# Minibinder variants against a TonB C-terminal domain-containing protein

The target is a TonB C-terminal domain-containing protein from Xanthomonadaceae.

Target sequence: MGFDQAKTLADENEASLSKETKSRLLQAQGNALGSAMTTCGRPGMDLSAFSVVFSLNADGSVAESWRKGETPLAQCVHQAISAYGLAGQWPTPFYTSIELSFNKP

Starting binder: GEKRYFFAIPLAPGELLVAEVPRKPNPPPGAFVAEVEPDEVVRVELDDGTYYFEFDENDELVFRYEPKN

Here is the predicted structure of the unmutated complex.
């Protein structure tokens, strides 16, 4: 399976969530992103936008993942979120995506 | 408009890594979250200076840094 097919599954899965479960997903994504940015951020990095897709186990650990973007920041964040996971209680398999744009001065 | 959340990590004096997040995360020490509303200037004081956040005319977040004397 490639990135584009995984992204399509993520869009479909996310659209199917109740309001309450979507809120929990967004909180878990924010926590994981915050942790990854703290781990990966360094002065002068290439801040080009990138996207990641994860398939989650029921507890939110990452079963599989895909990335579109090849900067060192993209690679580091992808690995860091994969290790951190998206803690929760999810349908299995559950696909979700995180699209990342960084604000520039 | 609605309040938007931006996770920010100081990398060096006057240099931040900033990304929008859909929910307010729990920031680790040294990081912070800016909660910004339309037409608002949000001020965040750090030990070595102050950051100001606002949206420009294109609804893009801009920020500037004012060091302490």
């Amino acid at each position: 399976m490639g990135f584009d097919q995984a992204k399509t599954l993520a869009d479909e899965n996310e659209a199917s969530l109740s309001k309450e479960t979507k809120s929990r997903l967004l909180q878990a994504q924010g926590n994981a992103l915050g942790s990854a940015m703290t781990t990966c951020g360094r002065p002068g990095m290439d801040l080009s936008a990138f996207s990641v897709v994860f398939s989650l186990n029921a507890d939110g650990s990452v079963a599989e993942s895909w990335r579109k973007g090849e900067t060192p920041l993209a690679q580091c964040v992808h690995q860091a979120i994969s290790a951190y996971g998206l803690a929760g209680q999810w349908p299995t398999p559950f696909y979700t995506s995180i699209e990342l744009s960084f604000n520039k001065p | 408009g609605e309040k938007r959340y931006f996770f920010a990590i100081p990398l060096a004096p006057g240099e931040l890594l900033v990304a929008e997040v859909p929910r307010k995360p729990n920031p680790p020490p040294g990081a912070f979250v800016a909660e910004v509303e339309p037409d608002e200037v949000v001020r965040v004081e750090l030990d070595d200076g102050t950051y100001y956040f606002e949206f420009d005319e294109n609804d893009e977040l801009v920020f500037r840094y004012e060091p302490k004397n």

All structures and changes in binding described here are predicted, not measured.

## The first two strands and the target helix

Trial 1 makes E20L in the starting binder, the initial parent, and scores far below it. Binder Glu20, on strand 2, only grazes target Leu33, Ser101 and Asn103, yet with leucine the model cannot place the binder reliably. Such light contacts do not explain so large a loss.

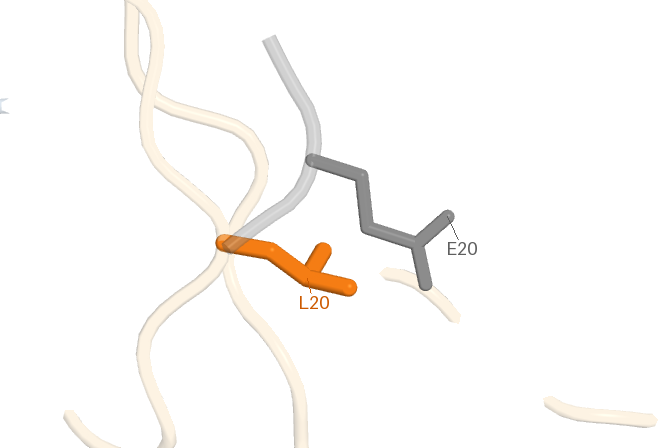
E20L laid onto the parent's pose, with the old side chain gray and the new one orange; target residues, blue in close-ups, are too distant to be drawn here. The close-ups each come from a single predicted structure, whose polar contacts are dashed; some don't hold up in repeat predictions, and the text doesn't count them.

Trial 2, I9P, also scores far below the parent. Binder Ile9 lies against Met37 and Thr38 of the target helix, while the proline variant has no dependable placement. Proline lacks a backbone NH and fits poorly within a strand, so it may distort strand 1.

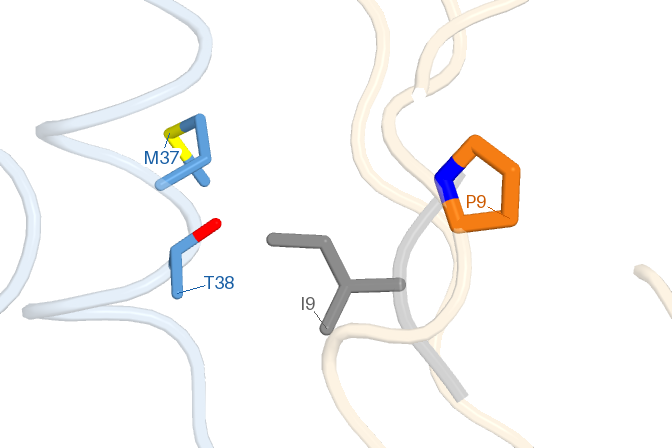
I9P beside target Met37 and Thr38.

Trial 3, F7L, is far more likely to bind, by the model, and becomes the parent. Binder Leu7 keeps the phenylalanine's contacts with target Gly34 and Met37 and adds Leu33. Elsewhere, binder Pro28 moves from target Thr38 to Gly34, binder Ile9 leaves Thr38, and binder Phe63 leaves target Asn103. The smaller, more flexible leucine probably fits the helix better than a rigid ring.

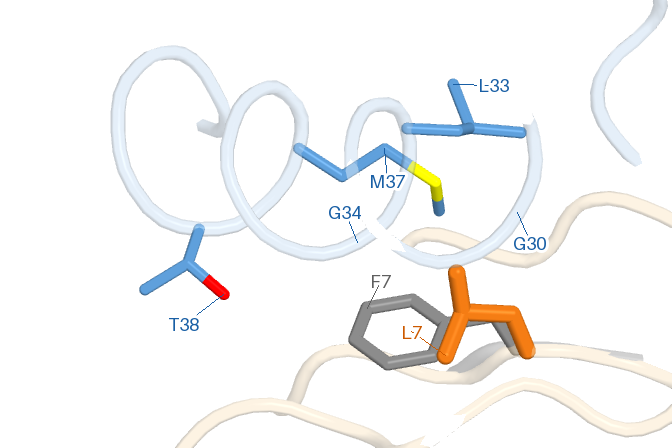
F7L with target Gly30, Leu33, Gly34, Met37 and Thr38.

## The loop after strand 2

Trial 4, R23V, scores above the parent and is carried forward. Binder Arg23 hydrogen-bonds to target Ser23 and touches Leu26. Valine gives up that bond and rests against target Leu26 and Gln27, while binder Phe6 loses contact with target Asn103. A compact nonpolar group may suit this patch better than a long, charged one.

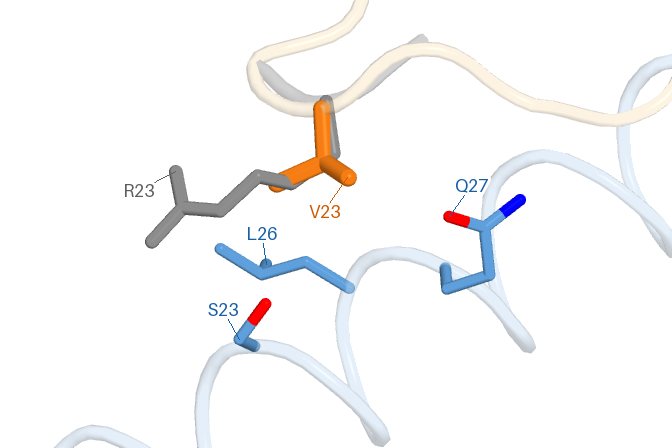
R23V with target Ser23, Leu26 and Gln27.

## The strands between the target helix and tail

With E15R, trial 5 falls far below the parent. Binder Glu15 only brushes target Pro43, and the arginine variant has no reliable bound position. Repulsion from target Arg42 or Lys104 is possible, but the contacts do not establish a cause.

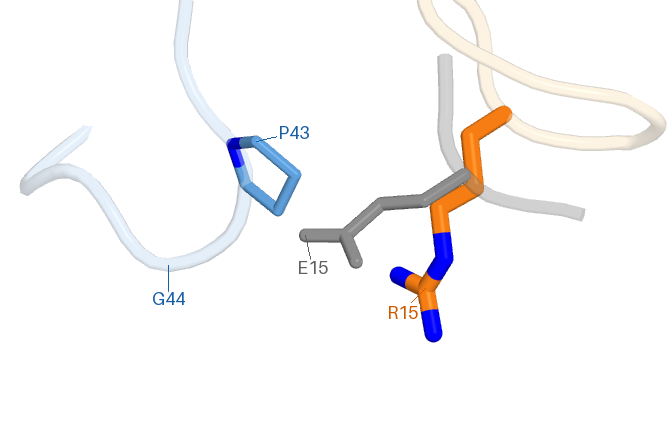
E15R near target Pro43 and Gly44.

Trial 6, L7F, restores the phenylalanine and scores far below the parent, so leucine stays. The ring still meets target Gly34 and Met37 but loses Leu33. The binder loop also loses contacts: Pro25 with target Gly30, Pro28 with Gly34, and the Asn26 backbone hydrogen bond to Asn31. Gains by binder Ile9 on target Thr38 and binder Phe63 on target Lys104 and Pro105 do not compensate. The ring may hold the loop away from the helix.

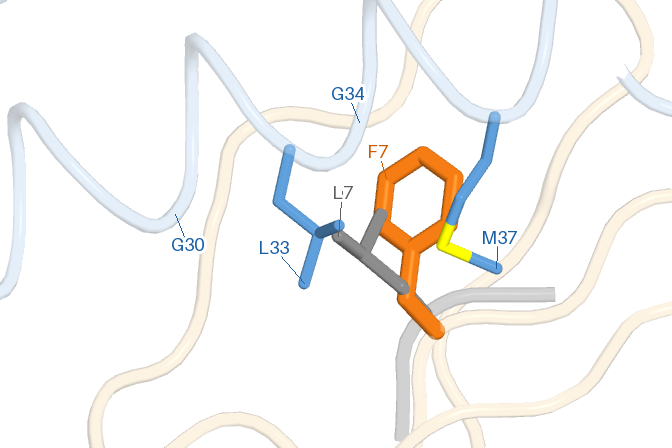
L7F with target Gly30, Leu33, Gly34 and Met37.

Trial 7, V18P, is far less likely to bind, by the model. Binder Val18 lies against Asn103 in the target's C-terminal tail, and their backbones share a hydrogen bond. The proline variant cannot be placed with confidence, probably because its ring disrupts this backbone pairing.

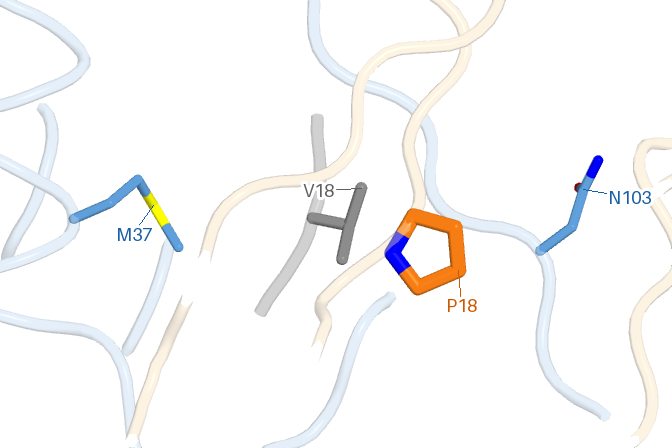
V18P with target Met37 and Asn103.

In trial 8, L61H scores below the parent. Binder Leu61, on strand 6, just reaches target Asn103, whereas histidine hydrogen-bonds to it. Binder Glu15 gains a salt bridge to target Lys104 and binder Leu16 meets target Pro105, but binder Val18 loses its packing against Asn103. The new polar interactions may not repay that loss and the cost of shedding water.

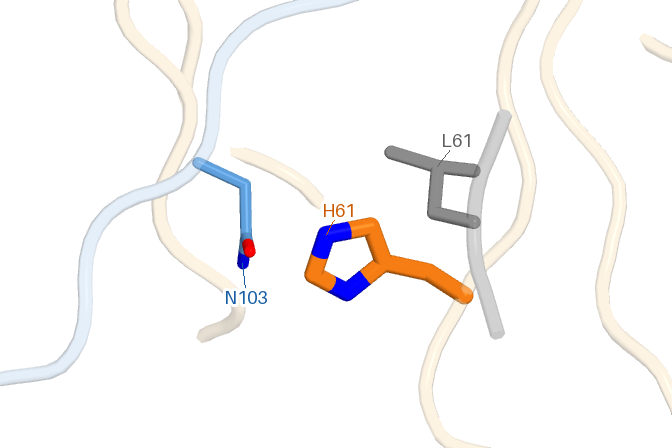
L61H beside target Asn103.

## Around target Met37 and the loop beyond it

Trial 9 combines I9V+L17S+P28V and scores far below the parent, without a trustworthy complex. In the parent, binder Ile9 touches target Met37, binder Leu17 meets Met37 and Phe102, and binder Pro28 sits on target Gly34. A small, polar serine on that hydrophobic surface is a plausible cause, though the trial cannot separate the mutations.

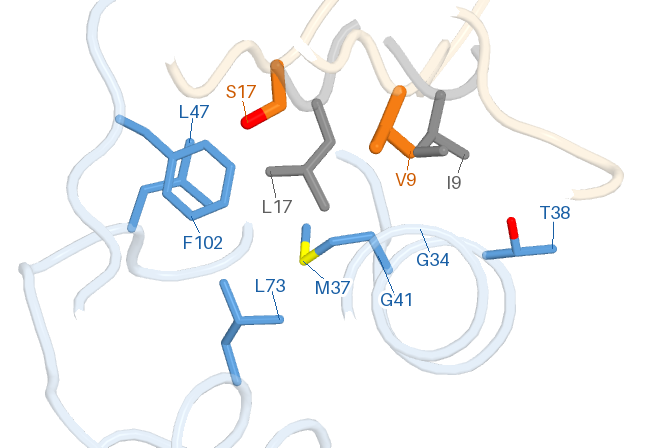
L17S+I9V with target residues including Met37, Leu47, Leu73 and Phe102.

Trial 10, I9K+L11Y+P25S, likewise lands far below the parent, and its binding mode is uncertain. It puts a charge where binder Ile9 meets target Met37, a larger ring where binder Leu11 meets target Gly41, Arg42 and Pro43, and a more flexible residue where binder Pro25 meets target Gly30 and Asn31. Any of these could contribute.

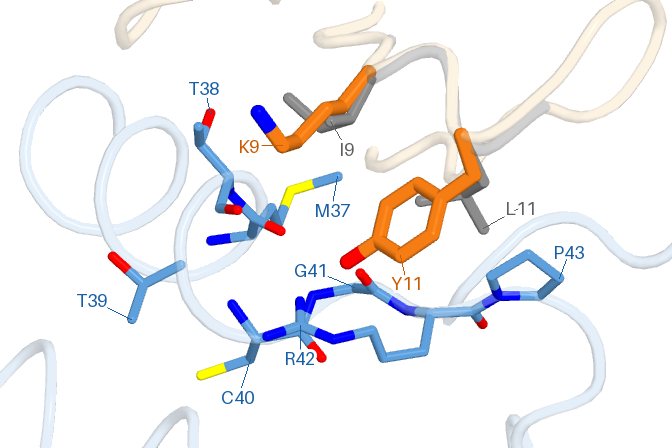
L11Y+I9K laid onto the parent's pose, with target Met37 through Pro43.

Trial 11, A8G+I9V+F63I, scores above the parent and replaces it. Binder position 8 makes no lasting target contact before or after. Binder Val9 keeps target Met37 and adds Thr38, and binder Ile63 lies against target Lys104 and Pro105, where the parent's Phe63 has no consistent contact. Binder Leu16 and Tyr51 also reach Pro105, and binder Leu17 reaches target Leu47. Smaller side chains may let the sheet settle closer, but the credit belongs to the set.

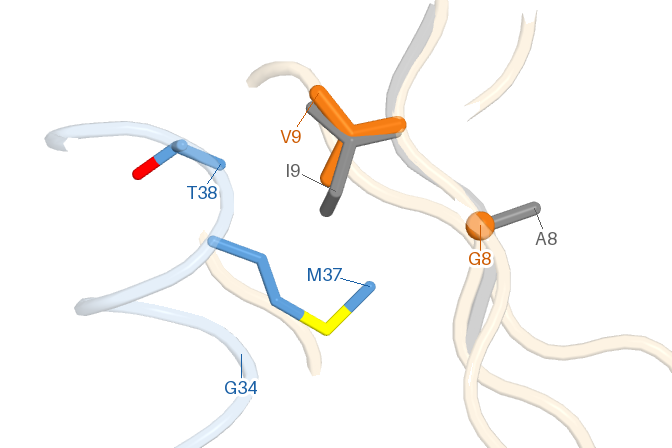
I9V+A8G with target Gly34, Met37 and Thr38.

## The rim of the interface

Trial 12, E15D, scores about level with the parent and is not kept. Binder Glu15 skims target Pro43 and Gly44, whereas aspartate forms a salt bridge with Lys104. Binder Leu61 meanwhile loses target Asn103. Salt bridges open to water often add little, which may apply here.

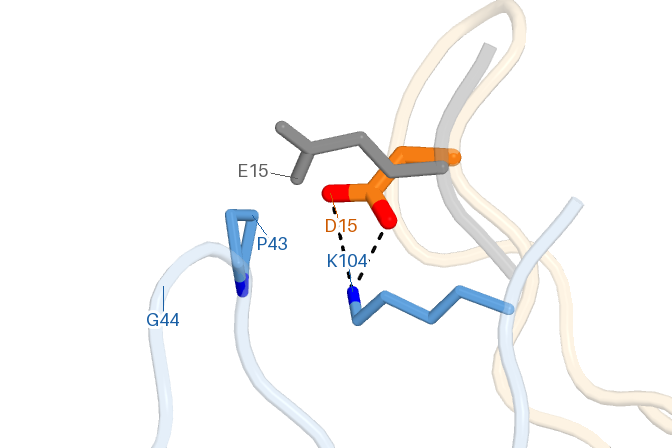
E15D with target Pro43, Gly44 and Lys104.

A12M, in trial 13, is about as likely to bind as the parent, by the model, and alanine stays. Methionine turns binder Ala12's glancing contact with target Pro43 into a fuller one, perhaps too exposed to matter.

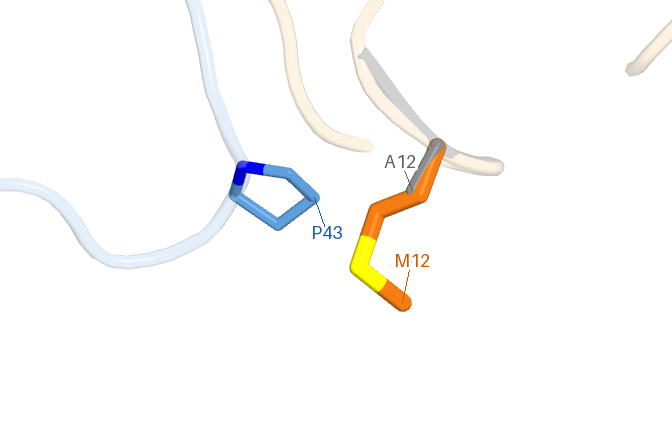
A12M beside target Pro43.

Trial 14, A31Y, scores far below the parent. Binder Ala31, in the loop, lightly touches target Thr38. Tyrosine instead lies on target Gly34, and the backbone of binder Gly30 gains a hydrogen bond to Thr38. However, binder Leu7 and Pro28 both lose Gly34, suggesting that the ring displaces better-fitting residues.

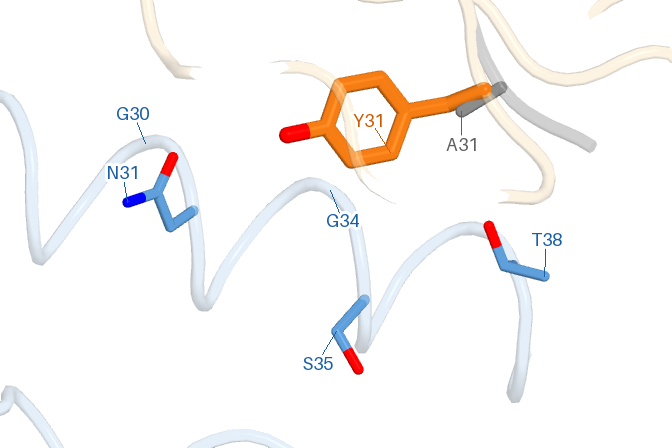
A31Y with target Gly30, Asn31, Gly34, Ser35 and Thr38.

Trial 15, E15L, roughly ties with the parent, which is retained. In place of the glutamate's faint contacts, binder Leu15 rests on target Pro43 and Pro105. Binder Leu16 and Tyr51 lose Pro105, and binder Leu17 loses target Leu47, so the changes may cancel. A negative charge appears unnecessary here.

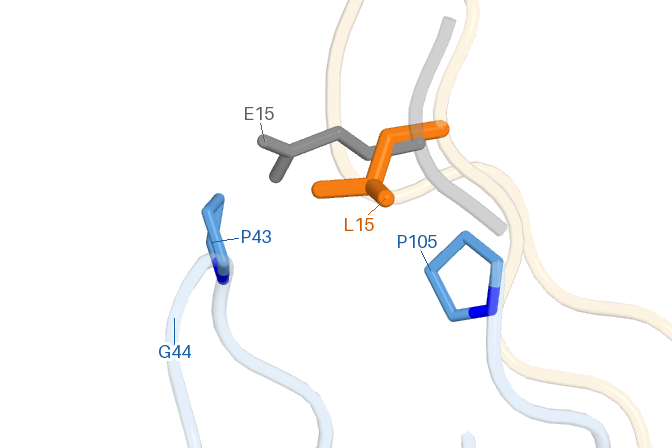
E15L with target Pro43, Gly44 and Pro105.

## The hydrophobic center and its flanks

Trial 16, L17I, scores about the same as the parent, and leucine remains. Both binder side chains contact target Met37, Leu47, Leu73 and Phe102. This hydrophobic pocket seems to accept either branching pattern at the same size.

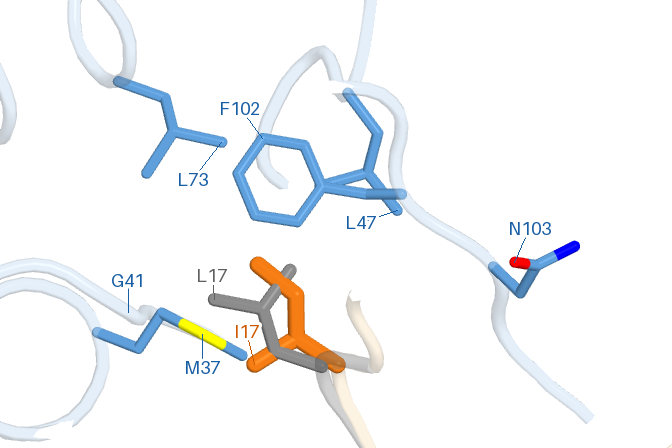
L17I with target residues including Met37, Leu47, Leu73 and Phe102.

By the model, L11D in trial 17 makes binding far less likely. Binder Leu11 covers target Gly41, Arg42 and Pro43. Aspartate loses Gly41 and stays against Arg42 and Pro43 without forming a salt bridge. It probably trades useful nonpolar cover for a poorly compensated charge.

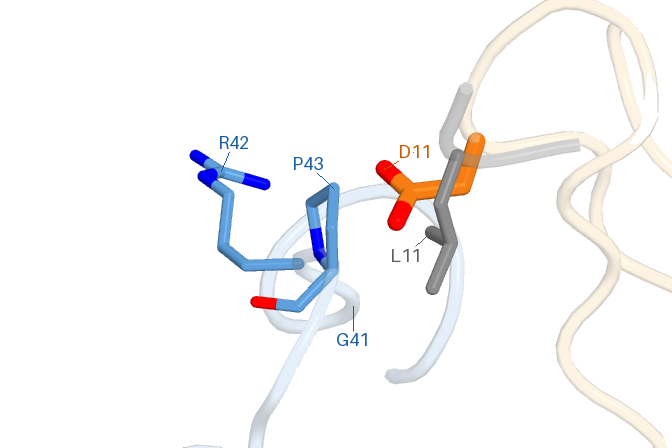
L11D with target Gly41, Arg42 and Pro43.

Trial 18, L7V+L17D+P22L, scores far below the parent and yields no reliable complex. In the parent, binder Leu7 meets target Leu33, Gly34 and Met37, binder Leu17 occupies the hydrophobic pocket, and binder Pro22 touches target Leu26. Burying aspartate in that pocket is likely costly, but the other mutations may share the blame.

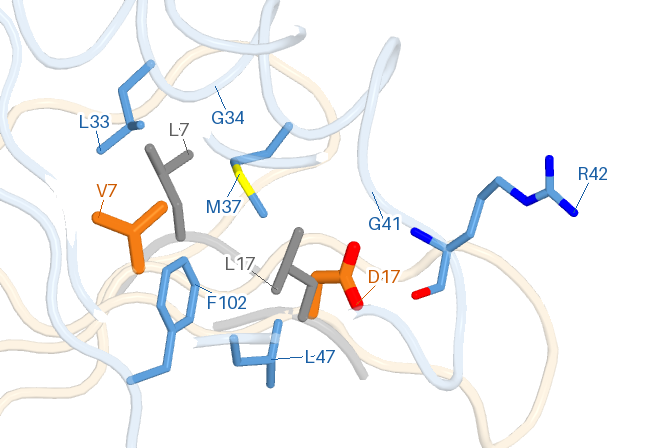
L17D+L7V with target residues including Leu33, Met37, Leu47 and Phe102.

## The whole interface

The best design is the variant from trial 11, carrying F7L+A8G+I9V+R23V+F63I. It scores far above the start, and its interface is predicted with confidence.

Final binder: GEKRYFLGVPLAPGELLVAEVPVKPNPPPGAFVAEVEPDEVVRVELDDGTYYFEFDENDELVIRYEPKN

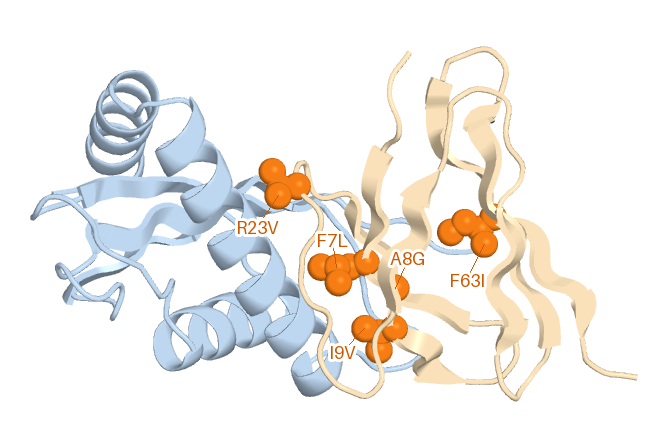
The final complex, with the target pale blue, the binder pale orange and side chains that differ from the start as orange spheres.

The predictions favor medium-sized aliphatic side chains around target Met37: leucine rather than phenylalanine at binder position 7, valine or isoleucine at 9, and leucine or isoleucine at 17, facing target Leu47, Leu73 and Phe102. Binder Leu11 extends this nonpolar surface over target Gly41 to Pro43.

Along the target helix, they favor valine over arginine at binder position 23, in a loop that makes contact through its prolines and through backbone hydrogen bonds to target Gln27 and Asn31. At the target tail, the favored design pairs the backbone of binder Val18 with Asn103, keeps binder Leu61 alongside, and sets binder Ile63 against Lys104 and Pro105, though that isoleucine is tested only in combination.

The binder substitutions to avoid, by the model, are proline at 9 or 18, bulky rings at 7 or 31, aspartate at 11, arginine at 15, leucine at 20, histidine at 61 and probably polar residues at 17. Extra rim contacts from positions 12 and 15 bring no predicted benefit.